A Helical Minibinder for the Small Subunit of Exodeoxyribonuclease 7

The starting design is an 88-residue minibinder that lays two helices along the helical surface of its target, the small subunit of exodeoxyribonuclease 7. All structures and binding effects described here are computed, and none has been tested by experiment.

Target sequence: MAAEKFEISLKKLEDAVNKLESGELSLEDSLKVFEEGIRHSAVCSRKLTEAQKKVELLLKQKDGSFSREEFLPDNDK

Starting binder: MDIERAKKEPKKPLKRLEKVAKRLARRLKKLAEKAEEREEEEEEEEEEEHHHHHHHHHHRNRLRFLIAMLANLFEKLMELEEMMEALD

Modelled complex:
């Protein structure tokens, strides 16, 4: 499920890069294409965060040493 | 395709995204250089005042945003790759 939205966003990001690499865009048009493309990178970044949390949970179940109550080392340095 | 395949080879989509992100960073650097040159020219020629269309030529703020977003993406990629290695 999450992989579907990630792949869609990745393809759209690639499309934006292809347009930018064409070398035919004006400065303003290049910024617009980049801005549109970067929105898709934000989606990818959010999906990466979700995947990161799943990996953390798997590591906890596998090892049992990591807790959801994260340790917060105080002012140790 | 399948969820099981995504679990088996999660690094393929990450590697592809990393390659695309590197290409974007190259283009962003080039755009930043071009925008800097254009900004200097426009200040001397008053074309900067030309109008509402030139609002879209405030390139420094737009570039700053793009740089931040891309840097964030790279950070997430590196973090996730590190954690997936620990999972294996």
């Amino acid at each position: 499920m999450a992989a579907e939205k990630f792949e869609i966003s990745l393809k759209k990001l690639e499309d934006a890069v292809n347009k930018l690499e064409s070398g035919e865009l004006s400065l303003e048009d290049s910024l617009k294409v980049f801005e549109e493309g970067i929105r898709h990178s934000a989606v990818c970044s959010r999906k990466l965060t979700e995947a990161q949390k799943k990996v953390e949970l798997l590591l906890k179940q596998k090892d049992g040493s990591f807790s959801r109550e994260e340790f917060l080392p105080d002012n140790d340095k | 395709m399948d969820i099981e395949r995504a679990k088996k080879e999660p690094k393929k989509p990450l590697k592809r995204l990393e390659k695309v992100a590197k290409r974007l960073a190259r283009r962003l650097k080039k755009l930043a250089e071009k925008a800097e040159e254009r900004e200097e020219e426009e200040e001397e020629e008053e074309e900067e005042e030309h109008h509402h269309h030139h609002h879209h030529h405030h390139h420094r703020n737009r570039l700053r945003f793009l740089i931040a977003m891309l840097a964030n993406l790279f950070e997430k990629l590196m973090e996730l790759e590190e954690m997936m290695e620990a999972l294996d």

The interface is a long nonpolar seam. From the binder's first helix, Leu17, Val20 and Leu24 cover a strip that includes target Phe6, Leu10, Val17 and Phe34. From the second, Leu66 and Leu70 meet target Ile38, while Leu77, Leu80, Met83 and Leu87 follow the target from Leu48 to Leu59. Binder Arg16, Arg23 and Arg62 add salt bridges to target glutamates. All mutations are in the binder, and each mutant is made from and compared with the current lead, initially the starting design.

1. Leu80Phe strengthens predicted binding and becomes the current lead. Leucine at this second-helix position touches target Ala51 and Gln52. The phenyl ring keeps both and extends to target Leu48, so the gain probably comes from burying more nonpolar surface.

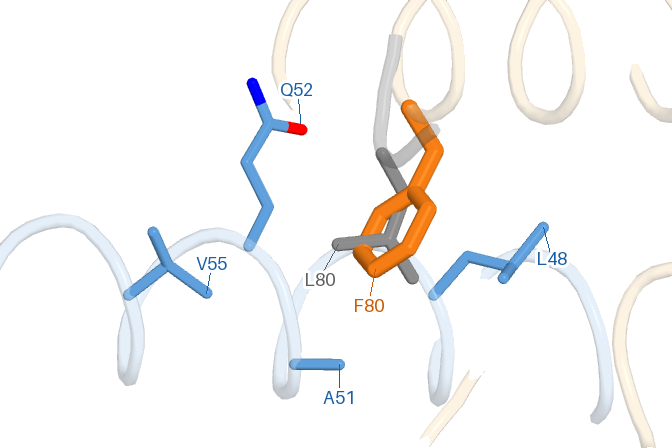
Leu80Phe, with the old side chain in gray, the new one in orange, and target Leu48, Ala51, Gln52 and Val55 in blue. Here and below, any dashes link polar atoms that lie close in one sampled model; only those that persist from model to model count as bonds in the text.

2. Phe80Met leaves predicted affinity about the same. Methionine gives up target Ala51 but still meets target Leu48 and Gln52, suggesting that reaching Leu48 matters more than aromaticity. Phe80 stays.

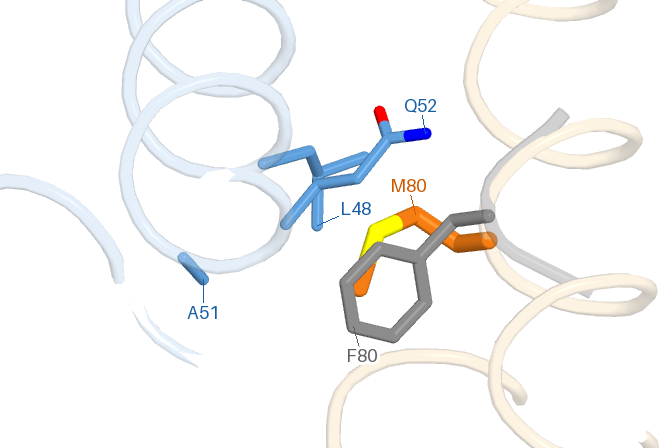
Phe80Met beside target Leu48, Ala51 and Gln52.

3. Arg16Asn/Leu24Val is strongly disfavored by the calculation. In the lead, Arg16 pairs with target Glu7 and Glu14, and Leu24 rests against target Val17 and Phe34. The mutant cannot be placed reliably on the target. Losing the charge and shortening the nonpolar side chain could each be responsible, and neither mutation is kept.

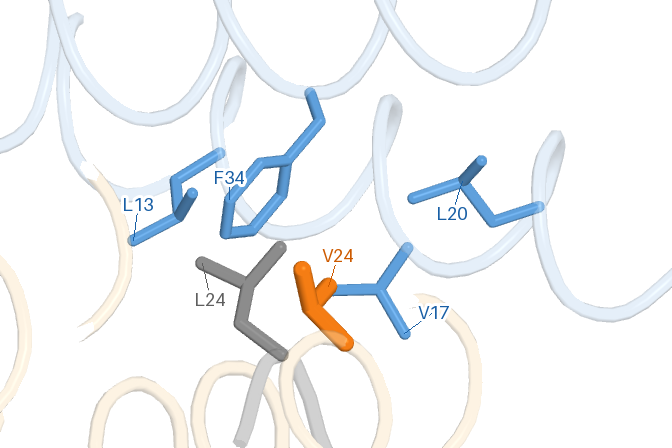
Leu24Val among target Leu13, Val17, Leu20 and Phe34.

4. With Leu31Met, predicted affinity falls, and leucine is retained. Methionine preserves the contacts with target Ser30 and Phe34 and adds target Leu27. Elsewhere, binder Arg16 loses its salt bridge to target Glu7 while binder Arg23 gains one to target Glu14. These shifts do not clearly explain the decline.

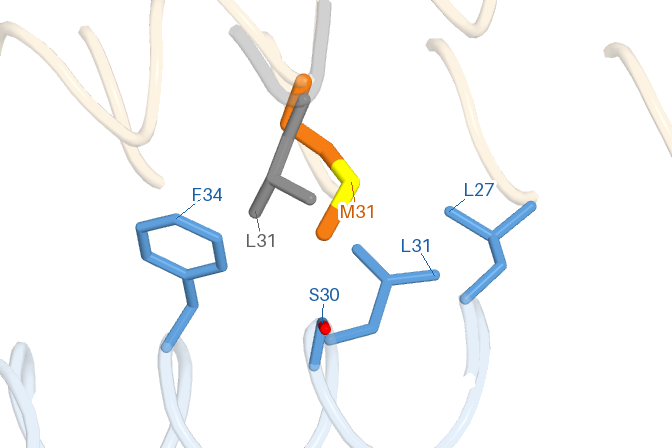
Binder Leu31Met facing target Leu27, Ser30, Leu31 and Phe34.

5. Arg27Tyr is level with the current lead by the score and is not adopted. Like arginine, tyrosine lies against target Leu20 and hydrogen-bonds to its backbone. It exchanges contact with target Glu21 for contact with target Phe34 and a hydrogen bond to target Ser30, apparently an even trade.

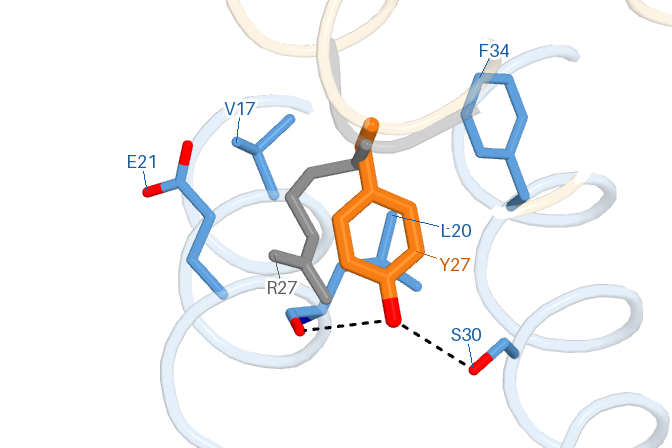
Arg27Tyr with target Val17, Leu20, Glu21, Ser30 and Phe34.

6. Arg27Met makes no appreciable difference in silico. Methionine still lies along target Leu20 and Glu21 but cannot donate the hydrogen bond to the backbone, which implies that this bond contributes little. Arg27 remains.

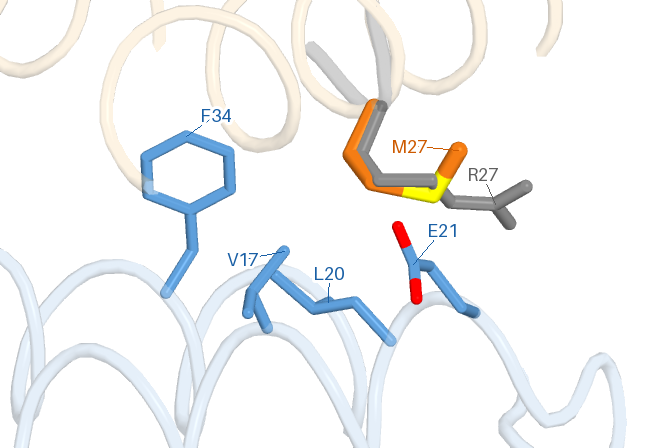
Arg27Met near target Val17, Leu20, Glu21 and Phe34.

7. Leu70Lys is inferior by the score and is discarded. Leucine sits against target Ile38, which lysine only grazes, and binder Arg16 again parts from target Glu7. A charged side chain is probably a poor partner for this aliphatic patch.

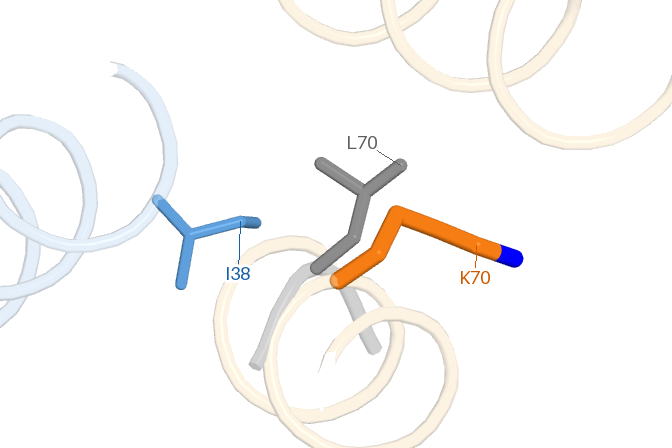
Leu70Lys opposite target Ile38.

8. For Leu73Lys, predicted binding is far weaker, so leucine stays. In the lead it touches target Ser41, whereas the mutant yields no dependable bound arrangement. Although serine is polar, the site may be too enclosed to keep a lysine's charge solvated.

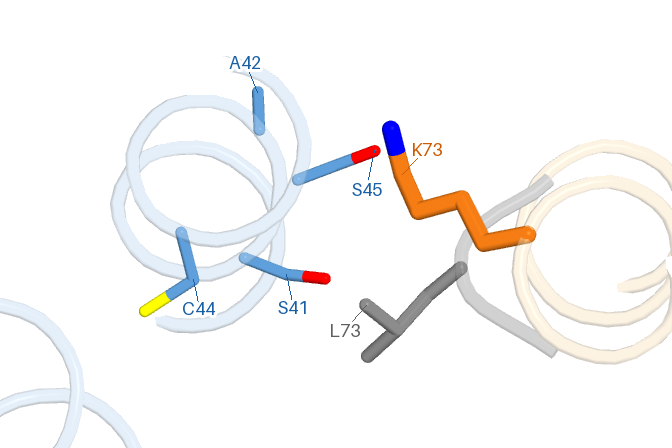
Leu73Lys alongside target Ser41, Ala42, Cys44 and Ser45.

9. His59Val is neither favored nor disfavored by the calculation, and the lead stands. Histidine contacts target Leu27 and Leu31 and hydrogen-bonds to target Glu28, while valine keeps only the Leu31 contact. Binder Leu31 and Arg38 now reach target Leu27, which may compensate.

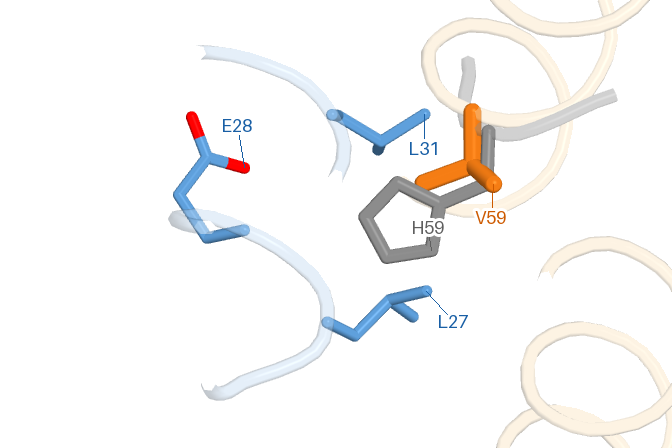
His59Val next to target Leu27, Glu28 and Leu31.

10. Ile3Val/Leu24Ile underperforms in silico by a wide margin and is dropped. Position 3 loses its hold on target Leu58. Ile24 keeps target Val17 and Phe34 and adds target Leu13, but binder Leu70 separates from target Ile38. Both mutants with a β-branched residue at position 24 fare badly, so branching near the backbone may disturb the helix or its seating, although neither isolates that change.

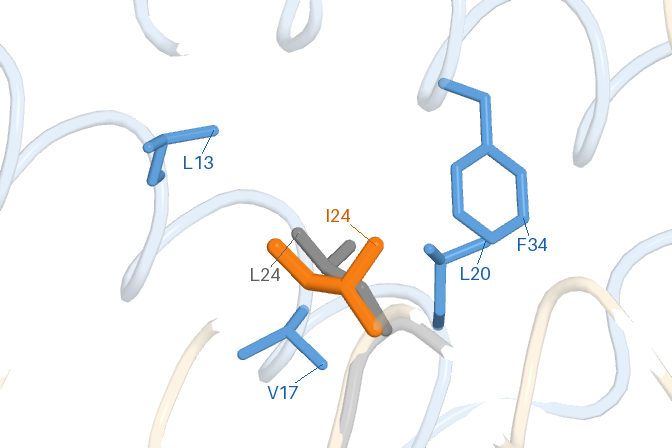
Leu24Ile among target Leu13, Val17, Leu20 and Phe34.

11. Ile3Glu/His59Met performs about as well as the current lead in silico and is not carried forward. Methionine covers target Leu27 and Leu31 without histidine's hydrogen bond, and Glu3 lets go of target Leu58. That this loss is tolerated here points to Leu24Ile as the likelier liability in the preceding mutant.

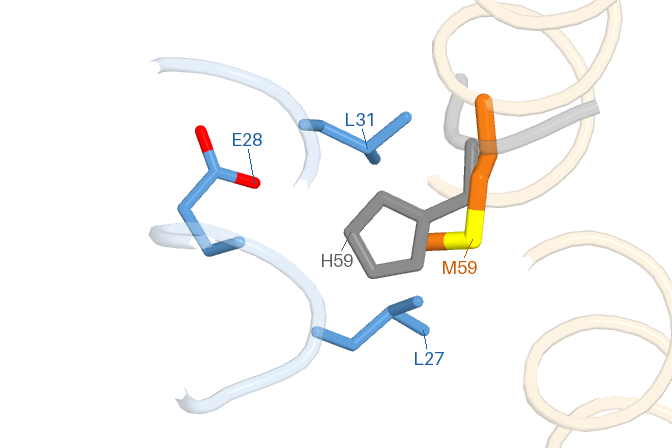
His59Met next to target Leu27, Glu28 and Leu31.

12. Asp2Glu has essentially no effect on predicted affinity. Neither acidic side chain makes a lasting target contact from this loop position, so an extra methylene presumably has little to act on. Asp2 is kept.

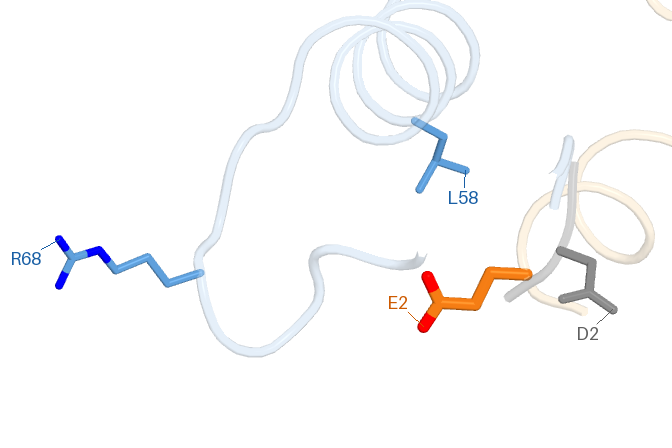
Asp2Glu shown with target Leu58 and Arg68.

13. Asp2Ser/Arg27Ala is comparable by the score and does not displace the lead. Position 2 still has no steady partner, and alanine touches target Leu20 while losing the backbone hydrogen bond and the contact with target Glu21. Taken with the tyrosine and methionine mutants, this suggests that position 27 needs neither charge nor length.

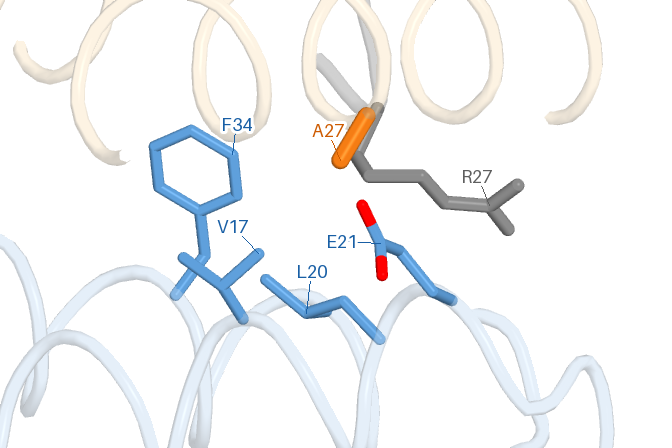
Arg27Ala near target Val17, Leu20, Glu21 and Phe34.

14. After Leu63Ile, predicted binding is much as before, and Leu63 stays. Either isomer meets target Leu31, so β-branching seems acceptable here. A new hydrogen bond from binder Asn72 to target Ser45 brings no evident benefit.

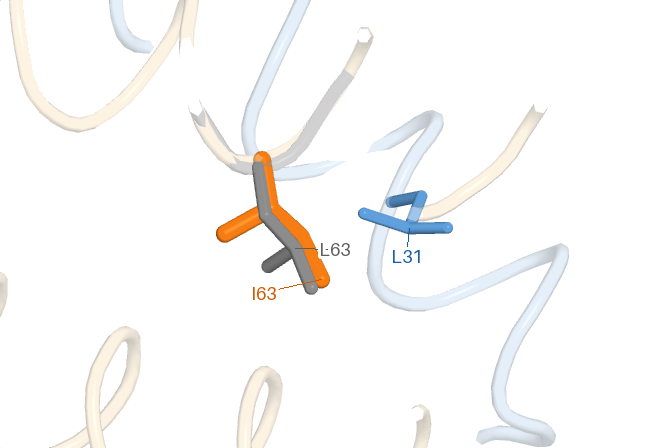
Leu63Ile against target Leu31.

15. Pro10Trp outperforms the current lead in silico and replaces it. Proline has no persistent target contact, whereas the indole spans target Phe6, Leu48 and Ala51, joining residues far apart in sequence and adjoining the patch under binder Phe80. This added burial is the likely cause, though removing a proline may also steady the first helix. Binder Arg27 loses its hydrogen bond to the target backbone, again suggesting that it is dispensable.

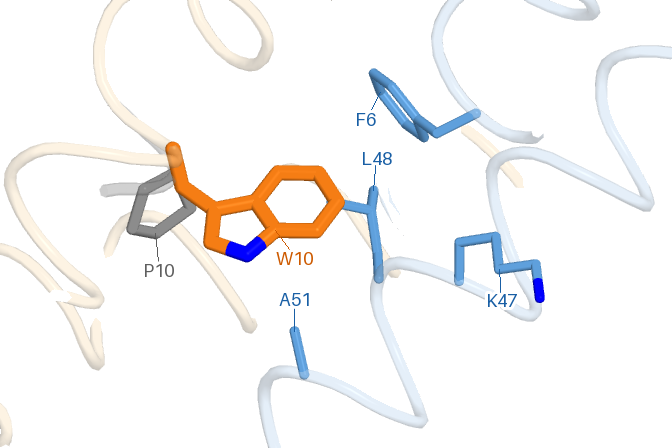
Pro10Trp with target Phe6, Lys47, Leu48 and Ala51.

16. Glu9Val/Leu14Ala raises predicted affinity, and both mutations are kept. Before and after, position 9 only brushes target Ala3 and position 14 only brushes target Leu48. Binder Trp10, however, now also reaches target Ala2 and Ala3, while second-helix contacts with target Ser41 and Ser45 lapse. Smaller neighbors may let the target close around the indole, but the two mutations' contributions cannot be separated.

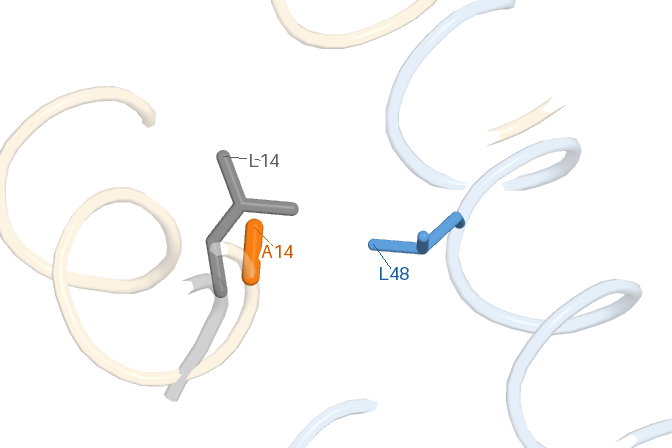
Leu14Ala beside target Leu48.

The best design is Glu9Val/Pro10Trp/Leu14Ala/Leu80Phe. It is far superior to the starting design by the score, and its interface is modeled with confidence.

Final binder: MDIERAKKVWKKPAKRLEKVAKRLARRLKKLAEKAEEREEEEEEEEEEEHHHHHHHHHHRNRLRFLIAMLANLFEKLMEFEEMMEALD

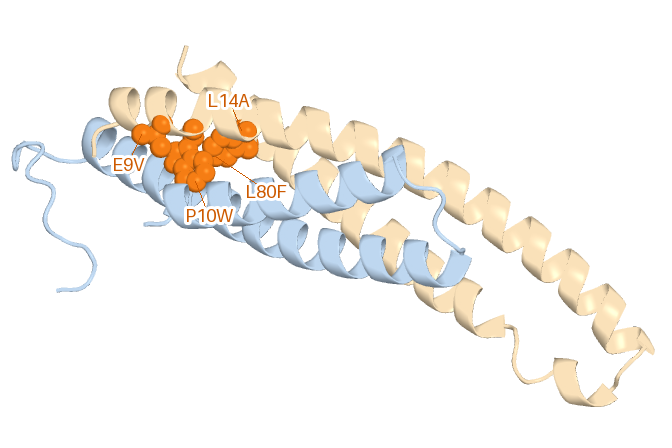
The final complex, with the target in pale blue, the binder in pale orange, and side chains that differ from the start as orange spheres.

Against this target, the predictions favor a continuous nonpolar face with large side chains around target Phe6, Leu48 and Ala51. Tryptophan at binder position 10 serves well, especially with Val9 and Ala14 together, as does phenylalanine or methionine at position 80. Binder Leu17, Val20, Leu24, Leu31 and Leu66 continue the seam, and Arg16, Arg23 and Arg62 complement the target's glutamates, although most of these roles are inferred from contacts alone. Binder positions 2, 27, 59 and 63 tolerate the replacements tried, and the hydrogen bonds from 27 and 59 appear optional.

The calculations disfavor lysine at binder positions 70 and 73, even though neither leucine keeps a steady target contact in the final model, and they prefer leucine to methionine at 31. Valine and isoleucine at 24 and loss of the arginine at 16 are also suspect, on the less direct evidence of double mutants. The favored pattern keeps leucine at 24, 31, 70 and 73 and adds bulk where it can cover more of the target's nonpolar surface near Phe6 and Leu48.